Design review of an antibody Fv against archaeal dihydroneopterin aldolase

The binder covers a surface of archaeal dihydroneopterin aldolase made mostly of loops, with short stretches of strand and helix alongside. This surface mixes hydrophobic side chains, acidic groups and exposed backbone. All structures and outcomes here are computed, not measured, and real binding may differ.

Target sequence: MSLLKSIFLQNFSDKRIFQTIFLESVVRTIDIGIHSFEIGHPQRIKFDIFVAIDSIEELVSDDIDDTLNYEYLIEILNSKTQGKRVSLLETLANDILDDVLLPEKVLAATVIVSKLDILDSGNIGCSVSRKK

Starting design: VH: QVQLVQSGAEVKKPGSSVKVSCKASGGILTSPLVSWVRQAPGQGLEYLGWINRKRGALKYNEKFKGRVTITADKSTSTAYMELSSLRSEDTAVYYCARAEIIDVYSLSPGAYWGQGTMVTVSS VL: DVVMTQSPLSLPVTLGQPASISCRSSQSLVNDVGYTFLYWFQQRPGQSPRRLIYKVSNRFSGVPDRFSGSGSGTDFTLKISRVEAEDVGVYYCMQGYDASFTFGQGTKLEIK

The predicted pose of the binder on its target:
Amino acid sequence: MSLLKSIFLQNFSDKRIFQTIFLESVVRTIDIGIHSFEIGHPQRIKFDIFVAIDSIEELVSDDIDDTLNYEYLIEILNSKTQGKRVSLLETLANDILDDVLLPEKVLAATVIVSKLDILDSGNIGCSVSRKK
Amino acid sequence: QVQLVQSGAEVKKPGSSVKVSCKASGGILTSPLVSWVRQAPGQGLEYLGWINRKRGALKYNEKFKGRVTITADKSTSTAYMELSSLRSEDTAVYYCARAEIIDVYSLSPGAYWGQGTMVTVSS
Amino acid sequence: DVVMTQSPLSLPVTLGQPASISCRSSQSLVNDVGYTFLYWFQQRPGQSPRRLIYKVSNRFSGVPDRFSGSGSGTDFTLKISRVEAEDVGVYYCMQGYDASFTFGQGTKLEIK
């Protein structure tokens, strides 16, 4: 389990039982940033998304239609990274989080976005979390 | 501590070329962006161009179009500036400079400067 | 092609007195998210330039609080509240709005 997942669990400290789905370390090359050397120069952005799902209503059938699938996370990423350019990582992260929270089953989520090319060594980014 | 160490002074004849190196060491919040600036004796600062050492993107000051070439060696943390077809007007101190990361979306250009490389162009 | 124009170009000041340096850009340096790309540098005699201020008014660590920056849009000012002997040198403003990073002509501060 990565450090990023551990941070999510700490931020969602409800003692209730819940399920977690996640998308971890997905990299996209996108045009983002405020500086002239960033504009028009796509850079690698790493996405980590962690979603807490209500486990109170357990599935009574082994039916794929009754589960929240991971493909919705990929669809959200594709939608949010292929459209109009944004300047700030926080804007991108919040836009993703808004859509991640839409399904009724979702209790809370964390979106982490990291610039992979802005530091000589290491990464810099932000994390946004919200619960319903 | 960030250090930018440049190659030593050079004396060149008109029509030749000079290649100045800039090796970076130290620092945690430093950008891969390397800028080159020159200063003729008694004159102000003049921008030449920049390179992003991690992505390879670059930009030149149009004033020097065709004469300046900026490159980087990814394995040695070294950037290079080469100026060709030298003239006496190119006599100057040549500086490399690097940016510091301020926060997740911003940086400050020129946060760190090399010691300068004197290039003298004379017959 | 952003042009940066400084005034005065020469600034003799009595020790302990204030100094003020003006910088004007040929276009606004503010982007679509409200960030202003204006920086100040100091070059002491015989030394490389060194950073003073980023984003109009933010001092770097180690810069004395007698230095302050202000302004907006196209008009900017660097002030030194009480000039000290170590403040002798040339002061440059710089824009980072476009990729060409242009400097003002420099203001030479001297103790008279």
């Amino acid at each position: 389990m990565s450090l990023l997942k551990s941070i999510f669990l700490q931020n969602f400290s409800d003692k209730r039982i819940f399920q977690t789905i996640f998308l971890e370390s997905v990299v996209r090359t996108i045009d983002i940033g405020i500086h002239s050397f960033e504009i028009g120069h796509p850079q690698r952005i790493k996405f980590d998304i962690f979603v807490a799902i209500d486990s109170i209503e357990e599935l009574v059938s082994d039916d794929i239609d009754d589960t929240l699938n991971y493909e919705y996370l990929i669809e959200i990423l594709n939608s949010k990274t292929q459209g109009k350019r944004v300047s700030l990582l926080e804007t991108l992260a919040n836009d993703i989080l808004d859509d991640v929270l839409l399904p009724e089953k979702v209790l809370a989520a964390t979106v982490i976005v990291s610039k992979l090319d802005i530091l000589d060594s290491g990464n810099i980014g932000c994390s946004v979390s919200r619960k319903k | 501590q960030v250090q930018l160490v440049q190659s030593g002074a050079e004396v060149k004849k008109p029509g030749s070329s000079v290649k100045v190196s800039c090796k970076a060491s130290g620092g945690i919040l430093t950008s891969p962006l390397v800028s080159w600036v020159r200063q003729a004796p008694g004159q102000g600062l003049e921008y030449l161009g920049w390179i992003n050492r991690k992505r390879g993107a670059l930009k030149y000051n149009e004033k020097f179009k065709g004469r300046v070439t900026i490159t980087a060696d990814k394995s040695t943390s070294t950037a290079y500036m080469e100026l060709s077809s030298l003239r006496s007007e190119d006599t100057a101190v040549y500086y490399c400079a690097r940016a510091e990361i301020i926060d997740v979306y911003s940086l400050s250009p020129g946060a760190y400067w090399g010691q300068g490389t004197m290039v003298t162009v004379s017959s | 092609d952003v042009v940066m124009t400084q005034s005065p170009l020469s600034l003799p000041v009595t020790l302990g007195q204030p100094a003020s340096i003006s910088c004007r850009s040929s276009q606004s340096l503010v982007n679509d998210v409200g960030y202003t790309f204006l920086y100040w540098f100091q070059q002491r005699p015989g030394q490389s330039p060194r950073r003073l201020i980023y984003k109009v008014s933010n001092r770097f660590s180690g810069v004395p609080d007698r230095f302050s920056g202000s302004g907006s849009g196209t008009d900017f000012t660097l002030k030194i509240s009480r000039v000290e002997a170590e403040d002798v040198g040339v002061y440059y403003c710089m824009q980072g709005y476009d990729a060409s990073f242009t400097f003002g002509q420099g203001t030479k501060l001297e103790i008279k």

Numbering is sequential along each chain, with no antibody scheme applied. Binder residues carry VH or VL, and all others belong to the target.

Round 1 puts serine in place of VL Ala99, whose backbone hydrogen-bonds to Ser36. If the binder takes on this mutation, its engagement with the target is expected to be preserved. The serine only grazes Ser36, so its hydroxyl seems to add little. The starting sequence remains the working design.

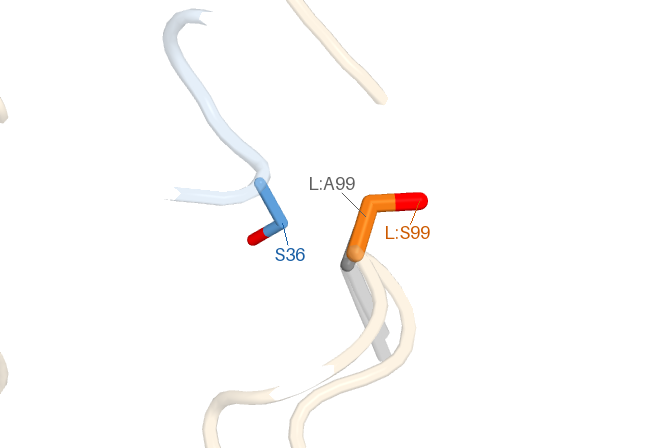
Serine in place of VL Ala99 beside Ser36, with the old side chain gray, the new one orange and the target blue. Dashes in these pictures mark polar contacts in a single prediction; the text goes by what most predictions agree on, which may be fewer bonds.

Round 2 pairs leucine in place of VH Arg55 with threonine in place of VH Ser106. The arginine forms a salt bridge with Asp117 and bonds to the Pro42 backbone, but lies near Arg44; the serine brushes Ile34 and His35. Predicted binding holds, and neither mutation is kept. Leucine rests against target Phe37, Gln43 and Asp117, while threonine stays peripheral. New packing and less repulsion may offset the lost bonds.

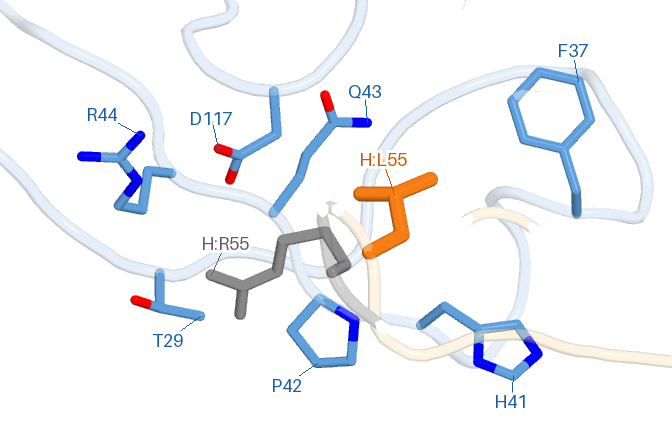
Leucine in place of VH Arg55, near target Phe37, Pro42, Gln43, Arg44 and Asp117.

Round 3 tries isoleucine in place of VL Phe37, which lies against Ile34 and His35. For this binder, the mutation is modelled as binding-neutral and is set aside. Isoleucine makes no lasting target contact, but new bonds from VH Asn52 and VH Lys54 to the target backbone may compensate.

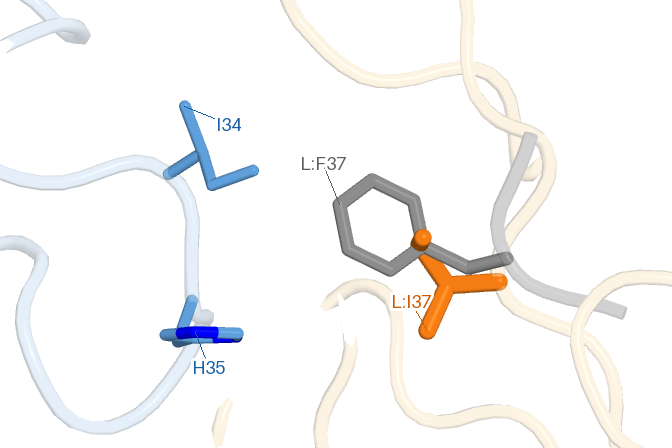
Isoleucine in place of VL Phe37, near Ile34 and His35.

Round 4 puts asparagine in place of VL Phe101, which scarcely reaches Ser36. The mutation appears inconsequential for predicted binding and is not kept. Asparagine is just as marginal there, which probably explains the tolerance.

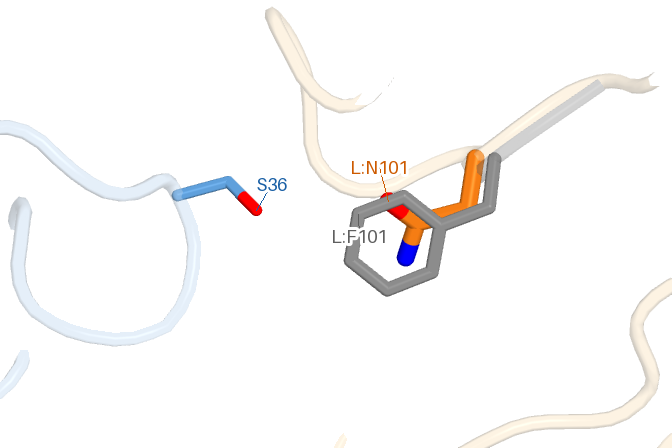
Asparagine in place of VL Phe101, near Ser36.

Round 5 tests aspartate in place of VH Tyr105, a CDR-H3 residue resting on Leu88. With this mutation, modelled engagement is enhanced, and it enters the working design. Aspartate keeps the Leu88 contact and adds a hydrogen bond to the Leu89 backbone. Backbone amides at the start of a helix suit a carboxylate, which plausibly outweighs repulsion from nearby Glu90.

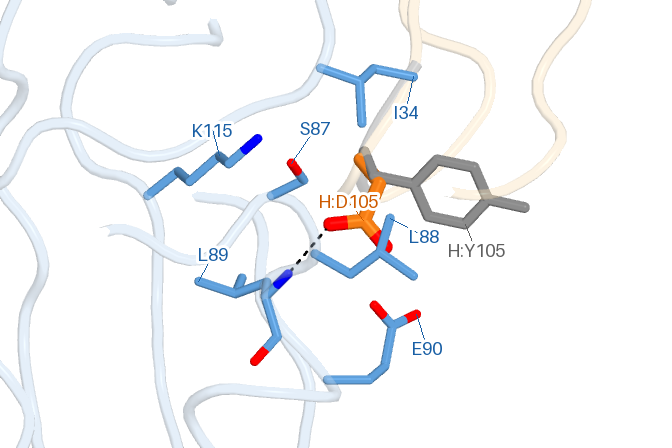
Aspartate in place of VH Tyr105, near Leu88, Leu89 and Glu90.

Round 6 concerns histidine in place of VH Ser106, which only skims Ile34 and His35. Computed binding holds, so serine stays. Histidine packs against both residues, but the added contact seems to be worth little.

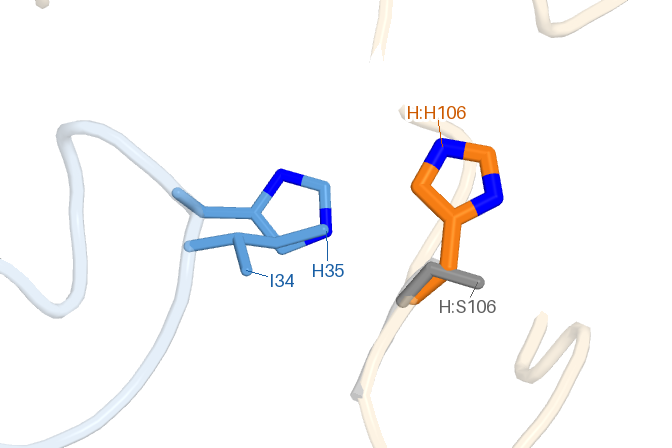
Histidine in place of VH Ser106, near Ile34 and His35.

Round 7 puts phenylalanine in place of VL Tyr35, which leans on Ile34. The mutation is predicted to be neutral for this binder and is not adopted. The ring still meets Ile34, suggesting that the hydroxyl is dispensable.

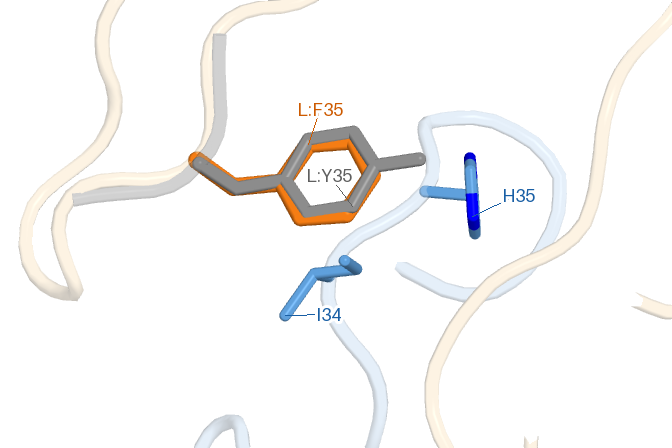
Phenylalanine in place of VL Tyr35, near Ile34 and His35.

Round 8 tries serine in place of VH Leu58, which has a glancing contact with His41. This appears to make no difference to predicted binding, and leucine stays. Serine has no stable target contact and VH Ala57 slips off His41, so this edge probably contributes little.

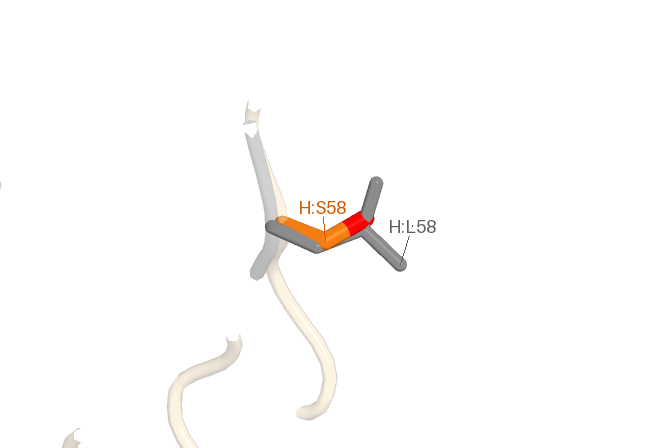
Serine in place of VH Leu58, with no target residue close enough to draw.

Round 9 puts phenylalanine in place of VH Ile101, which sits against Ile118 and Leu119. If the binder takes it on, engagement is expected to be impaired, so isoleucine stays. The ring keeps those contacts and reaches Ile124, but VH Trp50 and VH Ala57 lose His41. Its bulk may shift how the binder sits.

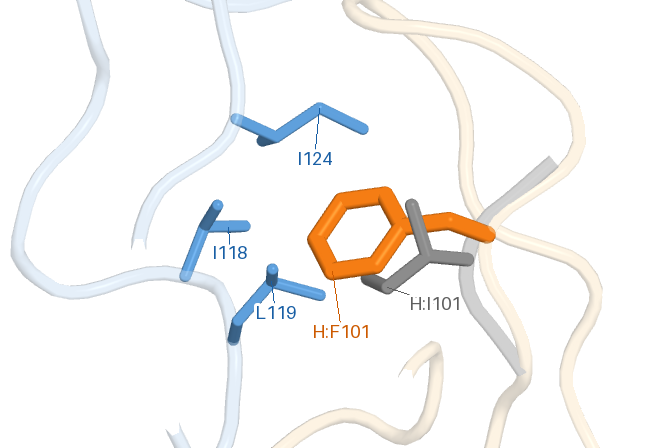
Phenylalanine in place of VH Ile101, near Ile118, Leu119 and Ile124.

Round 10 combines glutamine in place of VH Arg55 with isoleucine in place of VH Leu107. The arginine engages Asp117 and Pro42 close to Arg44, while the leucine touches target His35, Phe37 and Ile118. Predicted binding improves, and both mutations join the working design. Glutamine bonds to the His41 and Pro42 backbones and still touches Asp117, and isoleucine keeps the leucine's contacts. VH Ser31 and VH Asn52 also gain bonds to the target backbone. Hydrogen bonding without repulsion from Arg44 may help, but neither mutation can be credited alone.

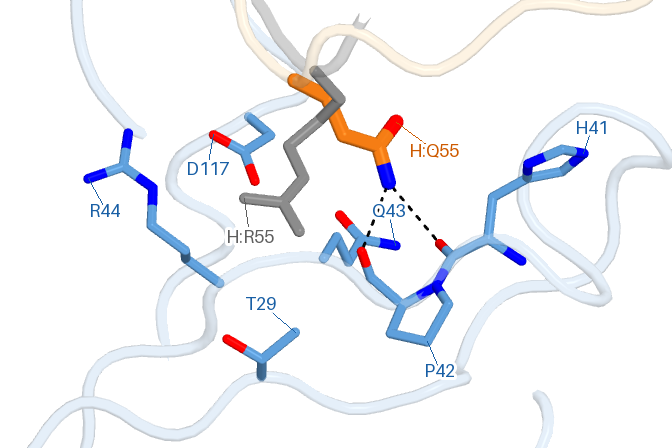
Glutamine in place of VH Arg55, near His41, Pro42, Arg44 and Asp117.

Round 11 returns to phenylalanine in place of VH Ile101, which now rests on Ile118. For this binder, the mutation hinders modelled binding and is dropped. The ring adds Leu119 and Ile124 with no evident loss elsewhere, so the contacts do not explain the result, and the earlier loss at His41 cannot be the general cause.

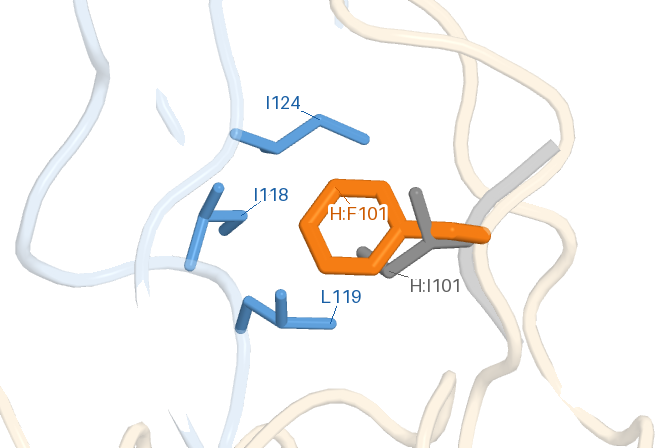
Phenylalanine in place of VH Ile101, shown with Ile118, Leu119 and Ile124.

Round 12 tests arginine in place of VH Pro32, a CDR-H1 residue lying along Ile118, Leu119 and Asp120. It appears detrimental to predicted binding and is not kept. Arginine bonds to the backbone of that loop, but VH Lys54 loses its hold on Leu116 and Asp117. The long, positive side chain may crowd or repel the lysine.

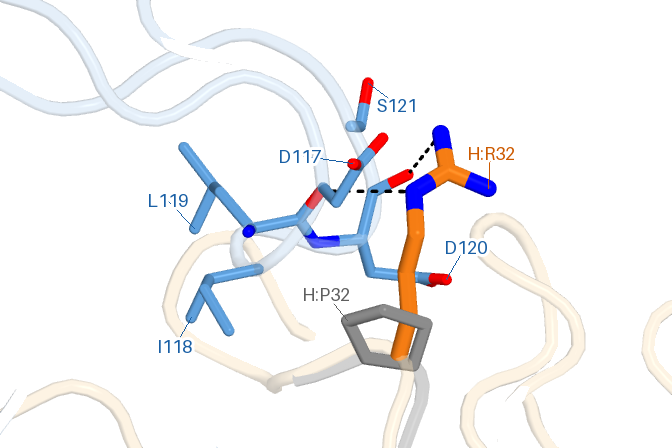
Arginine in place of VH Pro32, beside the loop from Asp117 to Ser121.

Round 13 puts serine in place of VH Pro32, against the same stretch from Ile118 to Asp120. With this mutation, engagement is predicted to be enhanced, and it is carried forward. Serine bonds to the Asp117 and Ile118 backbones, and its own main chain pairs with that of Ile118. Like arginine, it supplies the backbone NH that proline lacks, but its small size probably lets VH Lys54 keep its bond to Leu116.

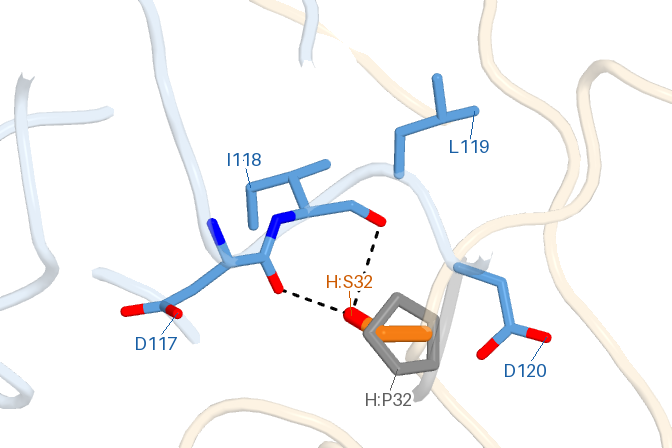
Serine in place of VH Pro32, beside the loop from Asp117 to Asp120.

Round 14 concerns tyrosine in place of VH Ser31, which bonds to the Ile118 backbone. Computed binding worsens, and serine stays. Tyrosine trades that bond for packing against target Phe37 and Ile118, while VH Thr30 and VH Asn52 lose their bonds to the Asp120 and Asp117 backbones. The ring likely disturbs a close polar fit.

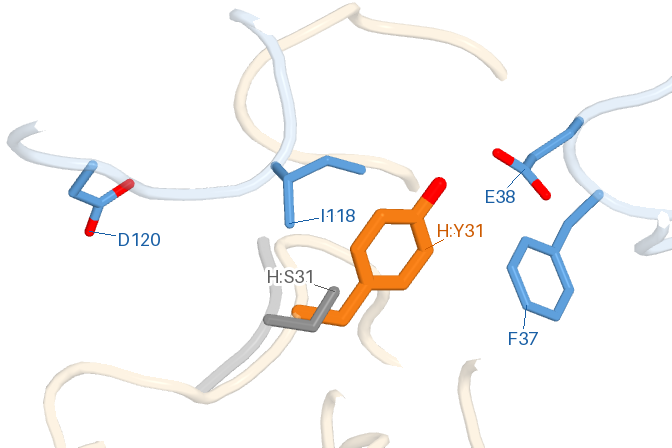
Tyrosine in place of VH Ser31, near target Phe37, Glu38, Ile118 and Asp120.

Round 15 pairs tyrosine in place of VH Asp105 with asparagine in place of VL Asp32. The VH aspartate touches Leu88 and bonds to Leu89, and the VL aspartate grazes Ser87. The pair hinders predicted binding and is discarded. Tyrosine meets Leu88, Glu90 and His35, and asparagine bonds to Ser87, but the Leu89 bond disappears, as does one from VH Val104 to Lys115. Given round 5, the tyrosine is the likelier cause.

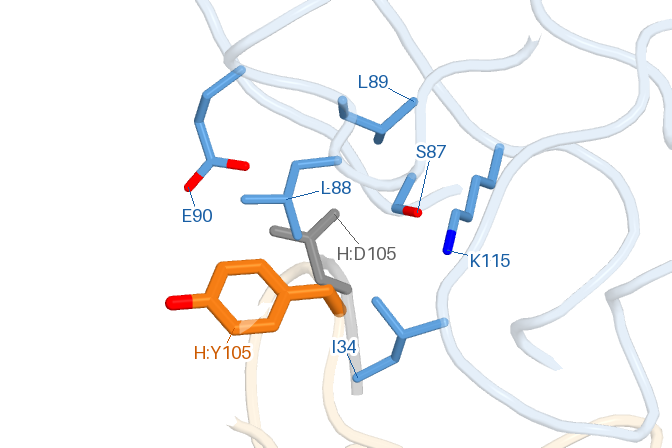
Tyrosine in place of VH Asp105, near Leu88, Leu89, Glu90 and Lys115.

Round 16 combines isoleucine in place of VH Leu33 with tyrosine in place of VH Val104. The leucine touches target Phe37, and the valine covers Leu89, Ile124 and Gly125. The pair appears inconsequential for modelled binding and is not kept. Isoleucine adds Ile118, and tyrosine adds Glu90 and Cys126. Both positions may be tolerant, although opposing effects could cancel.

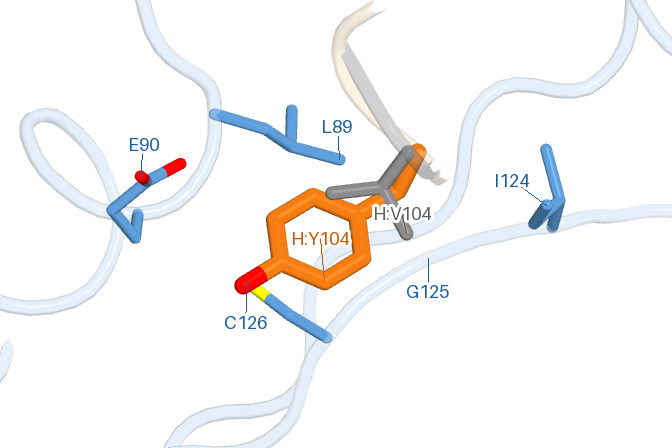
Tyrosine in place of VH Val104, near Leu89, Glu90, Ile124, Gly125 and Cys126.

The best design is the one from round 13, with serine in place of VH Pro32, glutamine in place of VH Arg55, aspartate in place of VH Tyr105 and isoleucine in place of VH Leu107. It is predicted to bind far better than the start, and its interface is modelled with confidence.

Final design: VH: QVQLVQSGAEVKKPGSSVKVSCKASGGILTSSLVSWVRQAPGQGLEYLGWINRKQGALKYNEKFKGRVTITADKSTSTAYMELSSLRSEDTAVYYCARAEIIDVDSISPGAYWGQGTMVTVSS VL: DVVMTQSPLSLPVTLGQPASISCRSSQSLVNDVGYTFLYWFQQRPGQSPRRLIYKVSNRFSGVPDRFSGSGSGTDFTLKISRVEAEDVGVYYCMQGYDASFTFGQGTKLEIK

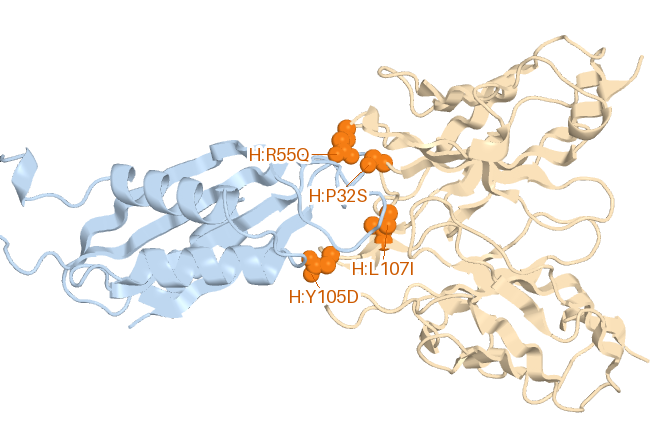
The whole final complex, with the target pale blue, the binder pale orange and the mutated side chains as orange spheres.

The predictions favor compact polar side chains that reach this target's exposed backbone. Serines at VH 31 and 32 suit the loop from Asp117 to Asp120, supported by VH Thr30, VH Asn52 and VH Lys54, while VH Arg53 and VH Arg98 form salt bridges with Asp120. Aspartate at VH 105 suits the Leu89 backbone, and glutamine at VH 55 is favored together with isoleucine at VH 107. Hydrophobic contact comes from aliphatic residues at VH 33, 101, 104 and 107 and from VH Trp50, which between them cover target Phe37, Leu89, Ile118, Leu119 and Ile124. The VL mutations tried alone change little. The predictions disfavor tyrosine at VH 31 or 105, arginine at VH 32 and phenylalanine at VH 101, even where the larger side chain touches more of the target.